Side-chain replacements in a minibinder against an Oscillospiraceae cysteine-rich VLP domain-containing protein

The binder covered a largely helical surface of its target, a cysteine-rich VLP domain-containing protein from Oscillospiraceae. On this surface, a tryptophan, two isoleucines and an alanine lay among charged side chains and beside a stretch of strand.

Target sequence: MINKETCGPVYRYEVRNPDYGVLEVNHLSIEGAIREAVRQWGADWRTTACDCTARKLGSARKPRCRRCMREFGRPGDYAAYCPDCERVNEQRRRERAARKEDRRAGMRK

Starting binder, 68 residues: SSYEEEAELFDRVSRLFMDYVKEKGGMSDNEAFRLLLRIFFEVLDENPDASEEEVLNKMREKVKKEVA

Predicted starting complex, target first:
Amino acid sequence: MINKETCGPVYRYEVRNPDYGVLEVNHLSIEGAIREAVRQWGADWRTTACDCTARKLGSARKPRCRRCMREFGRPGDYAAYCPDCERVNEQRRRERAARKEDRRAGMRK
Amino acid sequence: SSYEEEAELFDRVSRLFMDYVKEKGGMSDNEAFRLLLRIFFEVLDENPDASEEEVLNKMREKVKKEVA
């Protein structure tokens, strides 16, 4: 994620483009924020970046786990679930895969 | 389409000039960003096979001229 590649504080930026609208992104810098916004729009950076403007809104916020609703991680992280809830999600995925394997193996005699 | 490698290169090289351009040129973040982006594309267009070090050196020359 962004924080793993960088040092220093992460900020919230508002990035505007006349063709793509407005996005709020987290990044260390204006250039990074514009790059991230262009990536999220799926736009061509070379032709899009020059028309962007960015405004620093403040410090980035910690993500909130969608399952337990608690804040976790570092400001600017994009994770949807905290580590504990991600472990539960993984276990549920493993259980679904096991049931699928049982069906495929013809266990329904 | 997306030019992720070009954008990442710009991110790395522009980082070295942003504070300098803002201070010496007396300009905002967005103004400095646009100036450096313009210079970056000029360098790439003039030197299509340039290494990252060559891009840096060429940009340094152009940046000095713009804010002198």

Two binder helices formed most of the starting interface. The first lay against target E31, R35, W45 and R46, while the second reached from target I30 and T53 across I34 and A49 to W45 and R46. All structures and binding outcomes described here came from computational prediction, and none was measured. Each mutant was built on, and compared with, the best design so far, called the incumbent. Replacements were always in the binder.

1. A7E with F33H made predicted binding much weaker. Binder A7 had rested against target R35 and W45, and binder F33 against target E31, I34 and A49. The mutant could not be placed reliably on the target. Both replacements put polar groups at sites of nonpolar packing, a plausible cost, but their effects could not be separated.

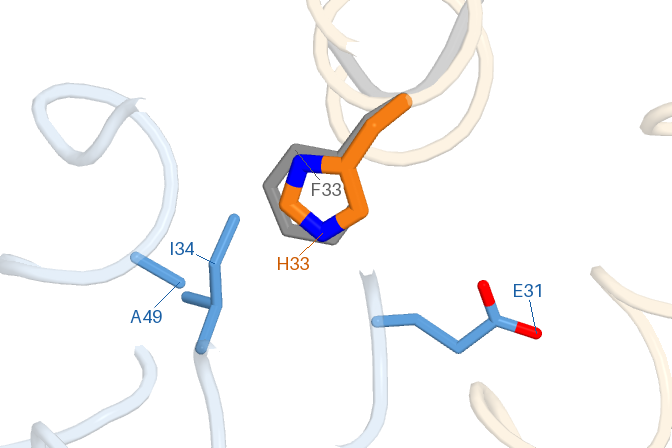
Binder F33H beside target E31, I34 and A49, with the old side chain in gray, the new one in orange and target residues in blue. Throughout, dashed lines are the polar contacts of just the one model drawn; the text goes by what most predictions agree on, which may be fewer bonds.

2. A7K was strongly disfavored by the calculation. No dependable bound arrangement emerged. Lysine probably needed more room than alanine had occupied against target R35 and W45, and its positive charge may also have been unwelcome beside the arginine.

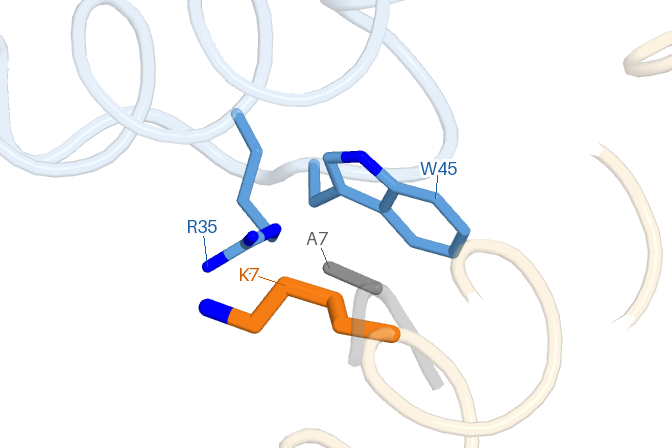
Binder A7K with target R35 and W45.

3. F33Y with F41L was expected to give a stronger binder, and this mutant became the incumbent. Binder Y33 kept the contacts with target E31 and I34 but not A49, and binder L41 kept target R46 but not W45. Elsewhere, target E31 gained packing from binder D11 and a hydrogen bond from binder S14. These additions may have helped, since the contacts of the replaced residues did not explain the gain.

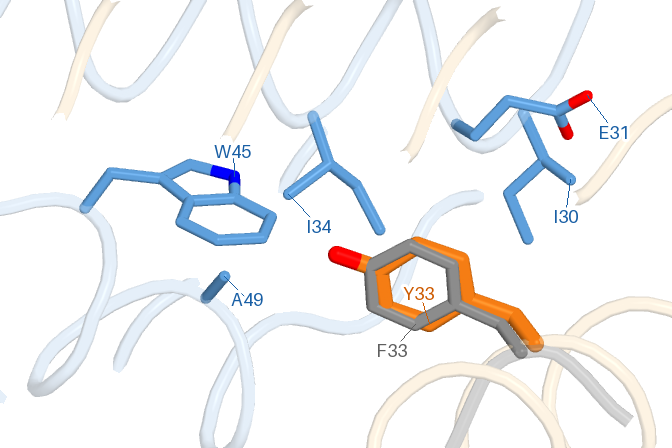
Binder F33Y among target I30, E31, I34, W45 and A49.

4. With A7L and Y33F, predicted binding was far weaker. Binder A7 had touched target R35 and W45, and binder Y33 target E31 and I34, but the new complex was too uncertain to interpret. Because the starting design had accommodated phenylalanine at position 33, the bulkier residue at position 7 was the likelier cause.

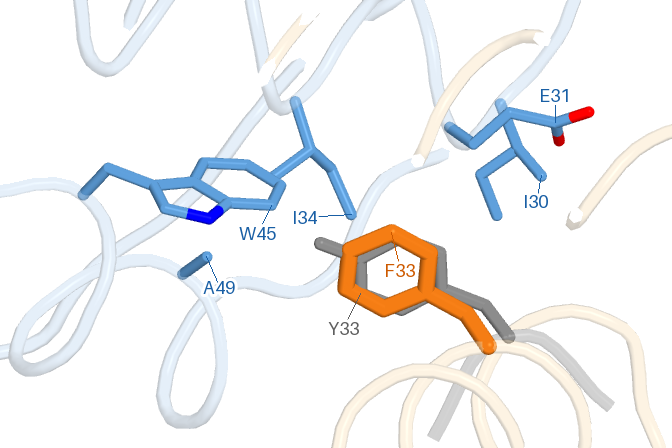
Binder Y33F with target I30, E31, I34, W45 and A49.

5. The calculation heavily disfavored D29Y combined with R34G. Binder D29 had only grazed target I30, and binder R34 had lightly brushed target C50 through T53, yet the mutant had no credible placement. Such faint contacts did not explain so large a loss, although glycine may have destabilized the second helix.

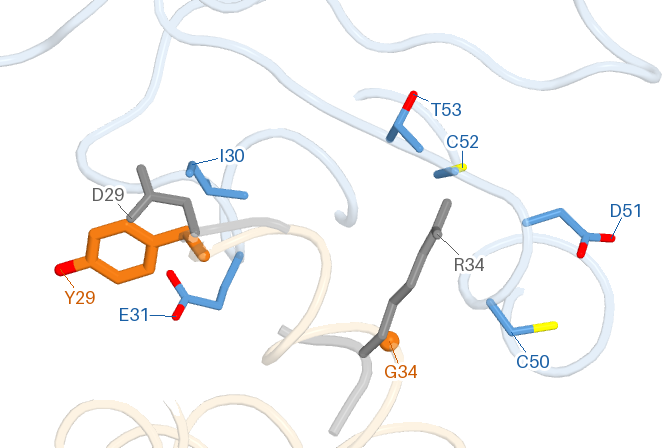
Binder R34G and D29Y near target I30, E31 and C50 through T53.

6. The S14D mutant was expected to be a much weaker binder. Binder S14 had formed a hydrogen bond to target E31, and with aspartate the binding geometry became uncertain. A serine hydroxyl can donate a hydrogen bond to glutamate, whereas aspartate normally cannot and would probably repel it.

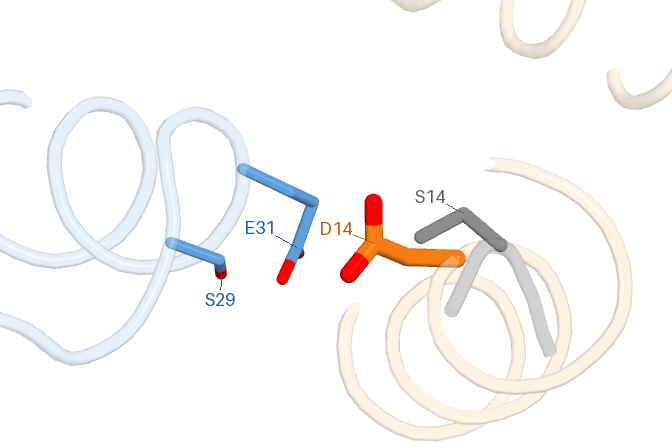
Binder S14D beside target S29 and E31.

7. A7L alone greatly weakened predicted binding. The packing of binder A7 against target R35 and W45 gave way to an unreliable model, so this replacement was sufficient to produce a loss like that of mutant 4. Since uncharged leucine failed as lysine had, limited space seemed a better explanation than charge alone.

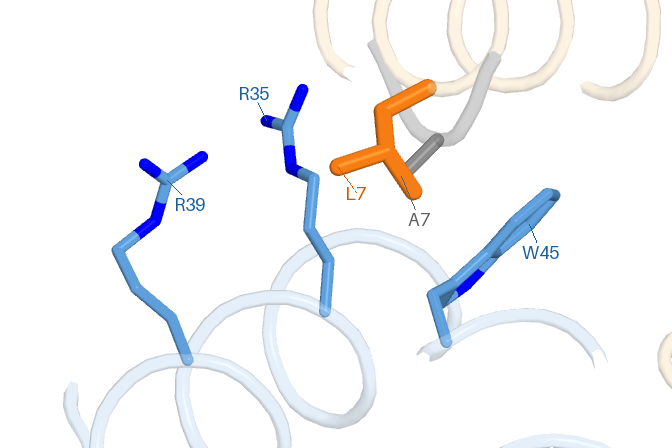
Binder A7L with target R35, R39 and W45.

8. D45W was disfavored by the calculation. Binder D45 had formed a salt bridge with target R46, whereas the tryptophan replacing it found no consistent partner on the target. An aromatic ring can stack against arginine, but here a charge pair was apparently given up for nothing in return.

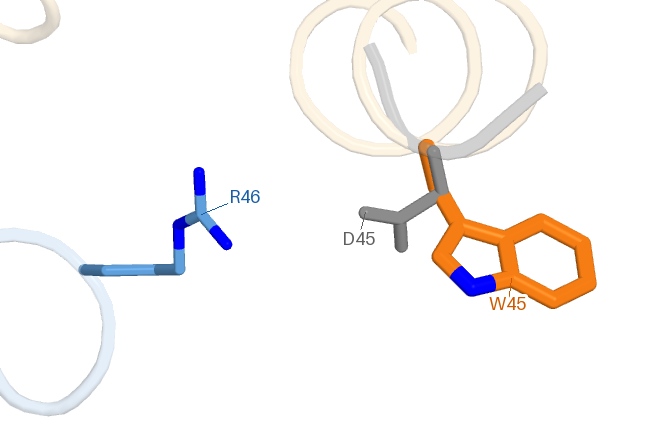
Binder D45W next to target R46.

9. M18R together with D29H gave weaker predicted binding. Binder M18 had made only glancing contact with target I30 and E31, as had binder D29 with target I30. The new R18 formed a salt bridge with target E31, and the new H29 leaned on target I30 and hydrogen-bonded to E31. These added contacts did not account for the loss; the cost of stripping water from polar groups may have outweighed them.

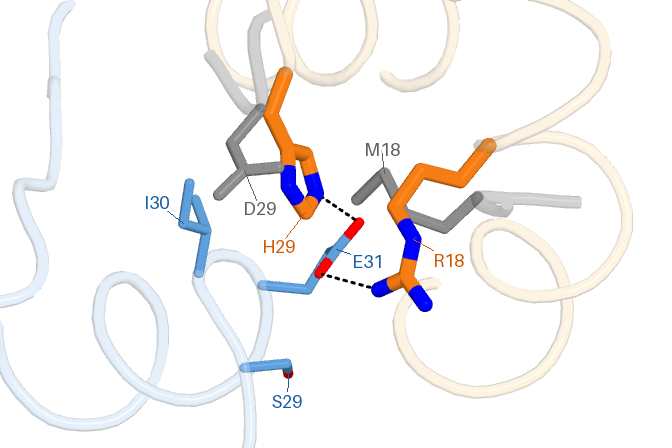
Binder M18R and D29H with target S29, I30 and E31.

10. Y33F alone strengthened predicted binding and was carried forward. The restored phenylalanine retained target E31 and I34 and recovered A49, while binder R34 gained hydrogen bonds to the backbone of target C50 and C52. This mostly nonpolar site seemed to suit a ring without a hydroxyl. The new incumbent differed from the start only by F41L, which identified leucine as the helpful replacement in mutant 3.

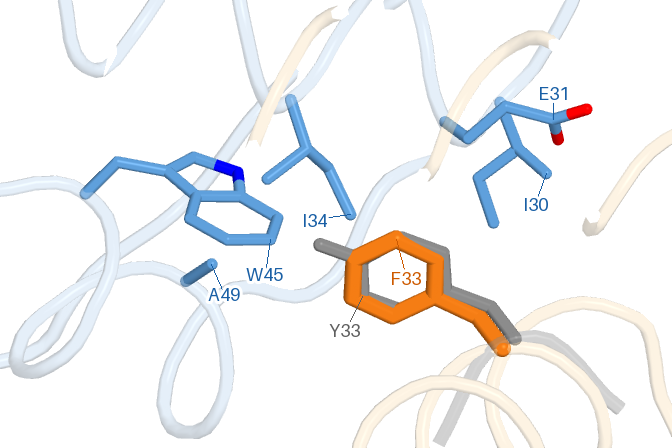
Binder Y33F beside target I30, E31, I34, W45 and A49.

11. F40A was expected to yield a far weaker binder. Binder F40 had packed against target W45, but alanine made no lasting contact with the target. Binder Y3 also lost target D44, and binder R34 lost its hydrogen bond to the target C50 backbone while gaining one to T53. Removing a large nonpolar neighbor of the target tryptophan was probably the main cost.

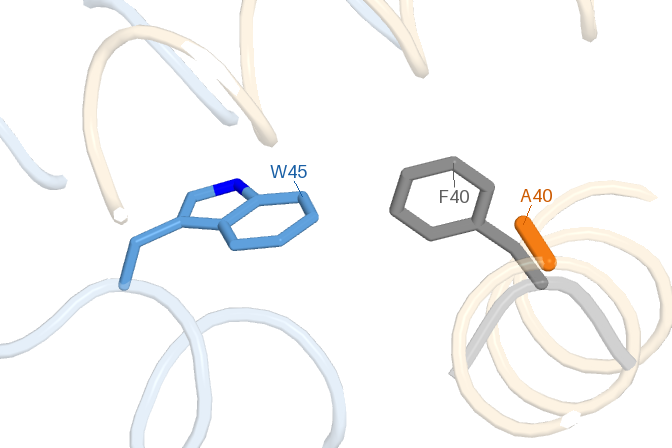
Binder F40A next to target W45.

12. For D11Y with N30R, predicted binding was much weaker. Binder D11 had formed a salt bridge with target R35, and binder N30 had touched target T53 and hydrogen-bonded to the A54 backbone. The mutant produced no trustworthy complex. Losing the charge pair or the short amide could each have contributed, but neither was tested alone.

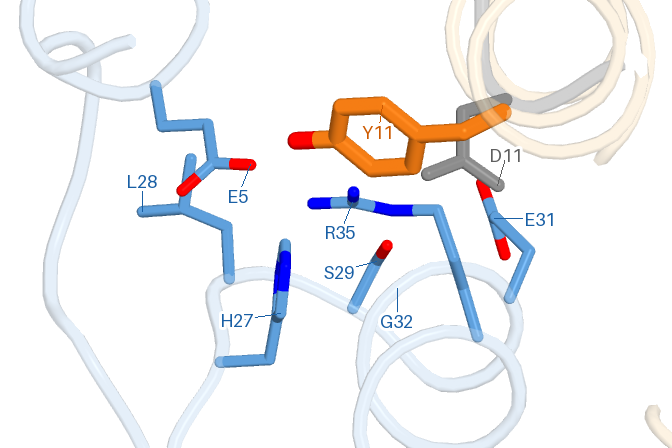
Binder D11Y among target E5, H27, L28, S29, E31, G32 and R35.

13. S14D, now made in the incumbent carrying F33, was strongly disfavored by the calculation. As in mutant 6, it removed a serine that hydrogen-bonded to target E31 and left the binder's placement in doubt. The apparent conflict between two carboxylates thus held with either aromatic residue at binder position 33.

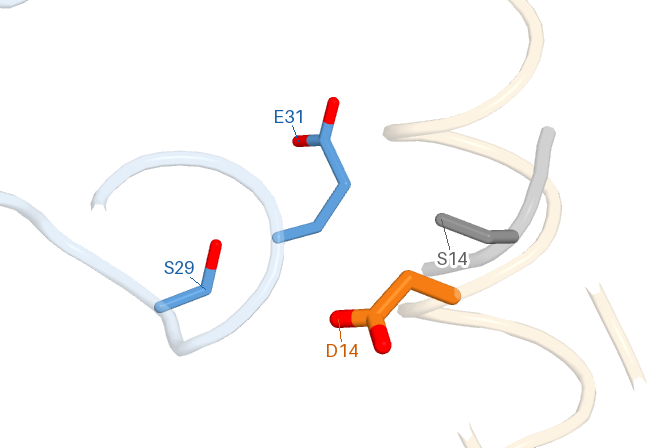
Binder S14D with target S29 and E31.

14. N30T with R34Y sharply weakened predicted binding. Both original side chains had hydrogen-bonded to the target backbone, binder N30 at A54 and binder R34 at C50 and C52. No convincing bound structure was obtained. Threonine's shorter reach and tyrosine's rigid ring may have been unable to reproduce those bonds, although the share of each was unknown.

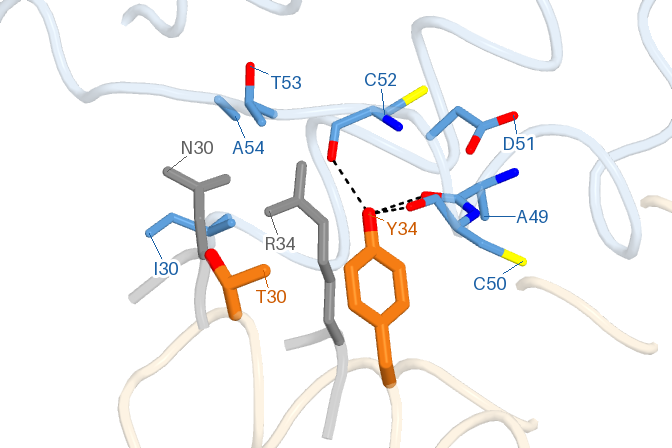
Binder R34Y and N30T near target I30 and A49 through A54.

15. The mutant combining M18R and R34I was expected to be a weaker binder. Binder R18 again replaced a marginal methionine contact with a salt bridge to target E31, and binder S14 gained packing on that glutamate. The new isoleucine lay against target C50 but could not supply arginine's hydrogen bonds to the C50 and C52 backbone. Their loss was a plausible cause, though M18R, shared with mutant 9, may also have been harmful.

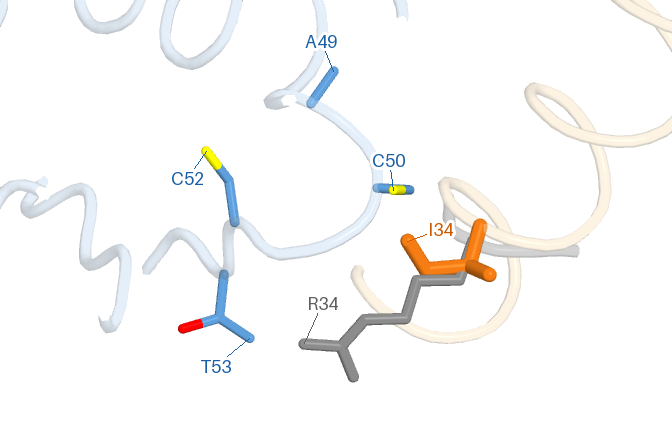
Binder R34I with target A49, C50, C52 and T53.

16. A7P with D29E was favored by the calculation, and both replacements entered the incumbent. Binder P7 preserved the packing against target R35 and W45, and binder E29 settled against target I30, which aspartate had scarcely reached. Binder S14 and F33 added packing on target E31 and I30, respectively. Proline is compact and often tolerated near the start of a helix, and glutamate offers extra reach, but neither could be credited separately.

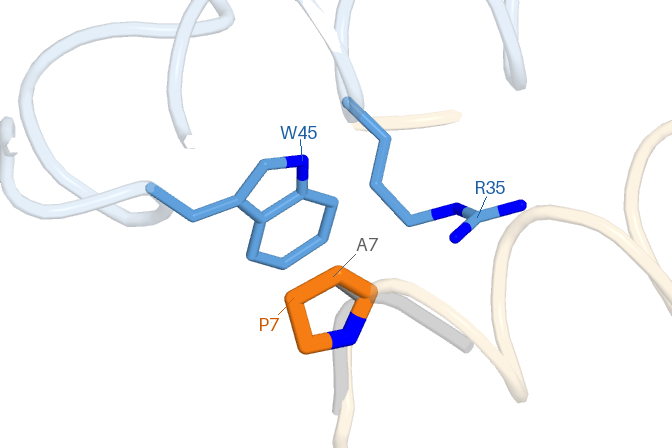
Binder A7P beside target R35 and W45.

17. D11Y with F33V left predicted binding far weaker. Binder Y11 touched target H27, E31 and G32, removing aspartate's like-charge approach to E31 but also its salt bridge with R35 and hydrogen bond to S29. Binder V33 kept target I30 and E31 but lost I34 and A49. Elsewhere, binder E8 formed a salt bridge with target R35, while target E31 lost packing from binder S14 and lay close to the like-charged binder E29. The new contacts apparently could not offset the combined losses.

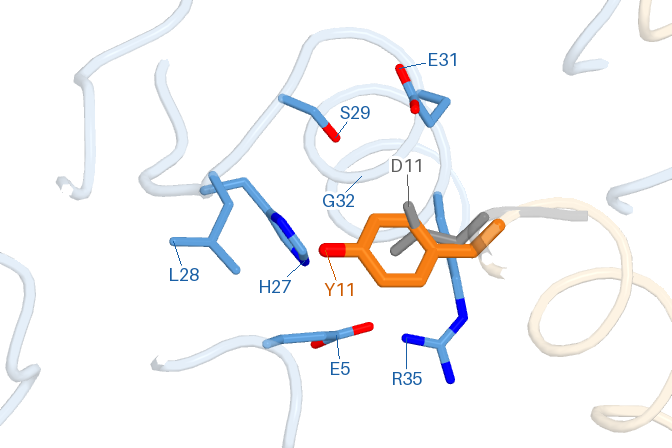
Binder D11Y with target E5, H27, L28, S29, E31, G32 and R35.

18. The calculation strongly disfavored L41P. Binder L41 had rested on target R46, and the mutant could not be positioned with any certainty. Unlike position 7, this site lay far from the start of its helix, where proline's missing backbone hydrogen bond probably distorted the segment carrying binder L37, F40 and D45.

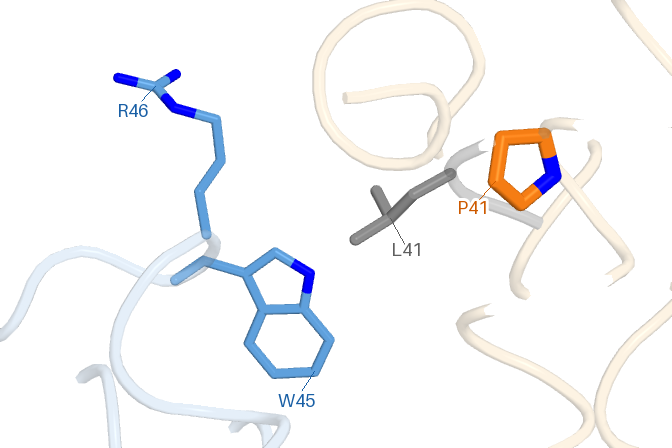
Binder L41P near target W45 and R46.

The best design overall was mutant 16, which carried A7P, D29E and F41L. Its predicted binding was much stronger than that of the starting design, and its interface was modelled with confidence.

Final binder: SSYEEEPELFDRVSRLFMDYVKEKGGMSENEAFRLLLRIFLEVLDENPDASEEEVLNKMREKVKKEVA

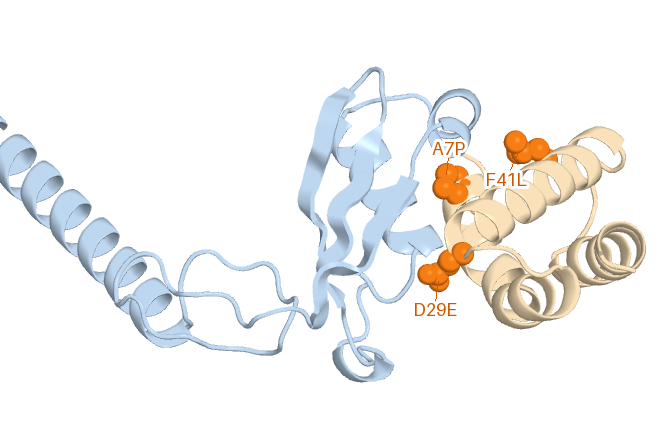
The whole final complex, with the target in pale blue, the binder in pale orange and side chains that differ from the start as orange spheres.

Taken together, the predictions favored a nonpolar center: binder F10, L37 and F40 around target W45, and binder F33 against target I30, I34 and A49. Phenylalanine was preferred to tyrosine at binder position 33 and to alanine at 40, while leucine was preferred to phenylalanine at 41. Binder position 7, against target R35 and W45, accepted compact alanine or proline.

Around this center, the favored designs paired acidic binder residues with target arginines, D11 with R35 and both E6 and D45 with R46. They kept a small hydrogen-bond donor, binder S14, at target E31, and used binder N30 and R34 to bond to the target backbone at A54 and C50. Glutamate at binder position 29 reached target I30. Support for binder positions 11, 29, 30 and 34 came only from paired replacements, and E6, F10 and L37 were never varied.

The predictions argued against long or bulky side chains at binder position 7, a negative charge at 14, proline at 41 and trading the salt bridge at 45 for a tryptophan. Extra contacts alone were no guide, as both mutants with a salt bridge from binder position 18 to target E31 were disfavored.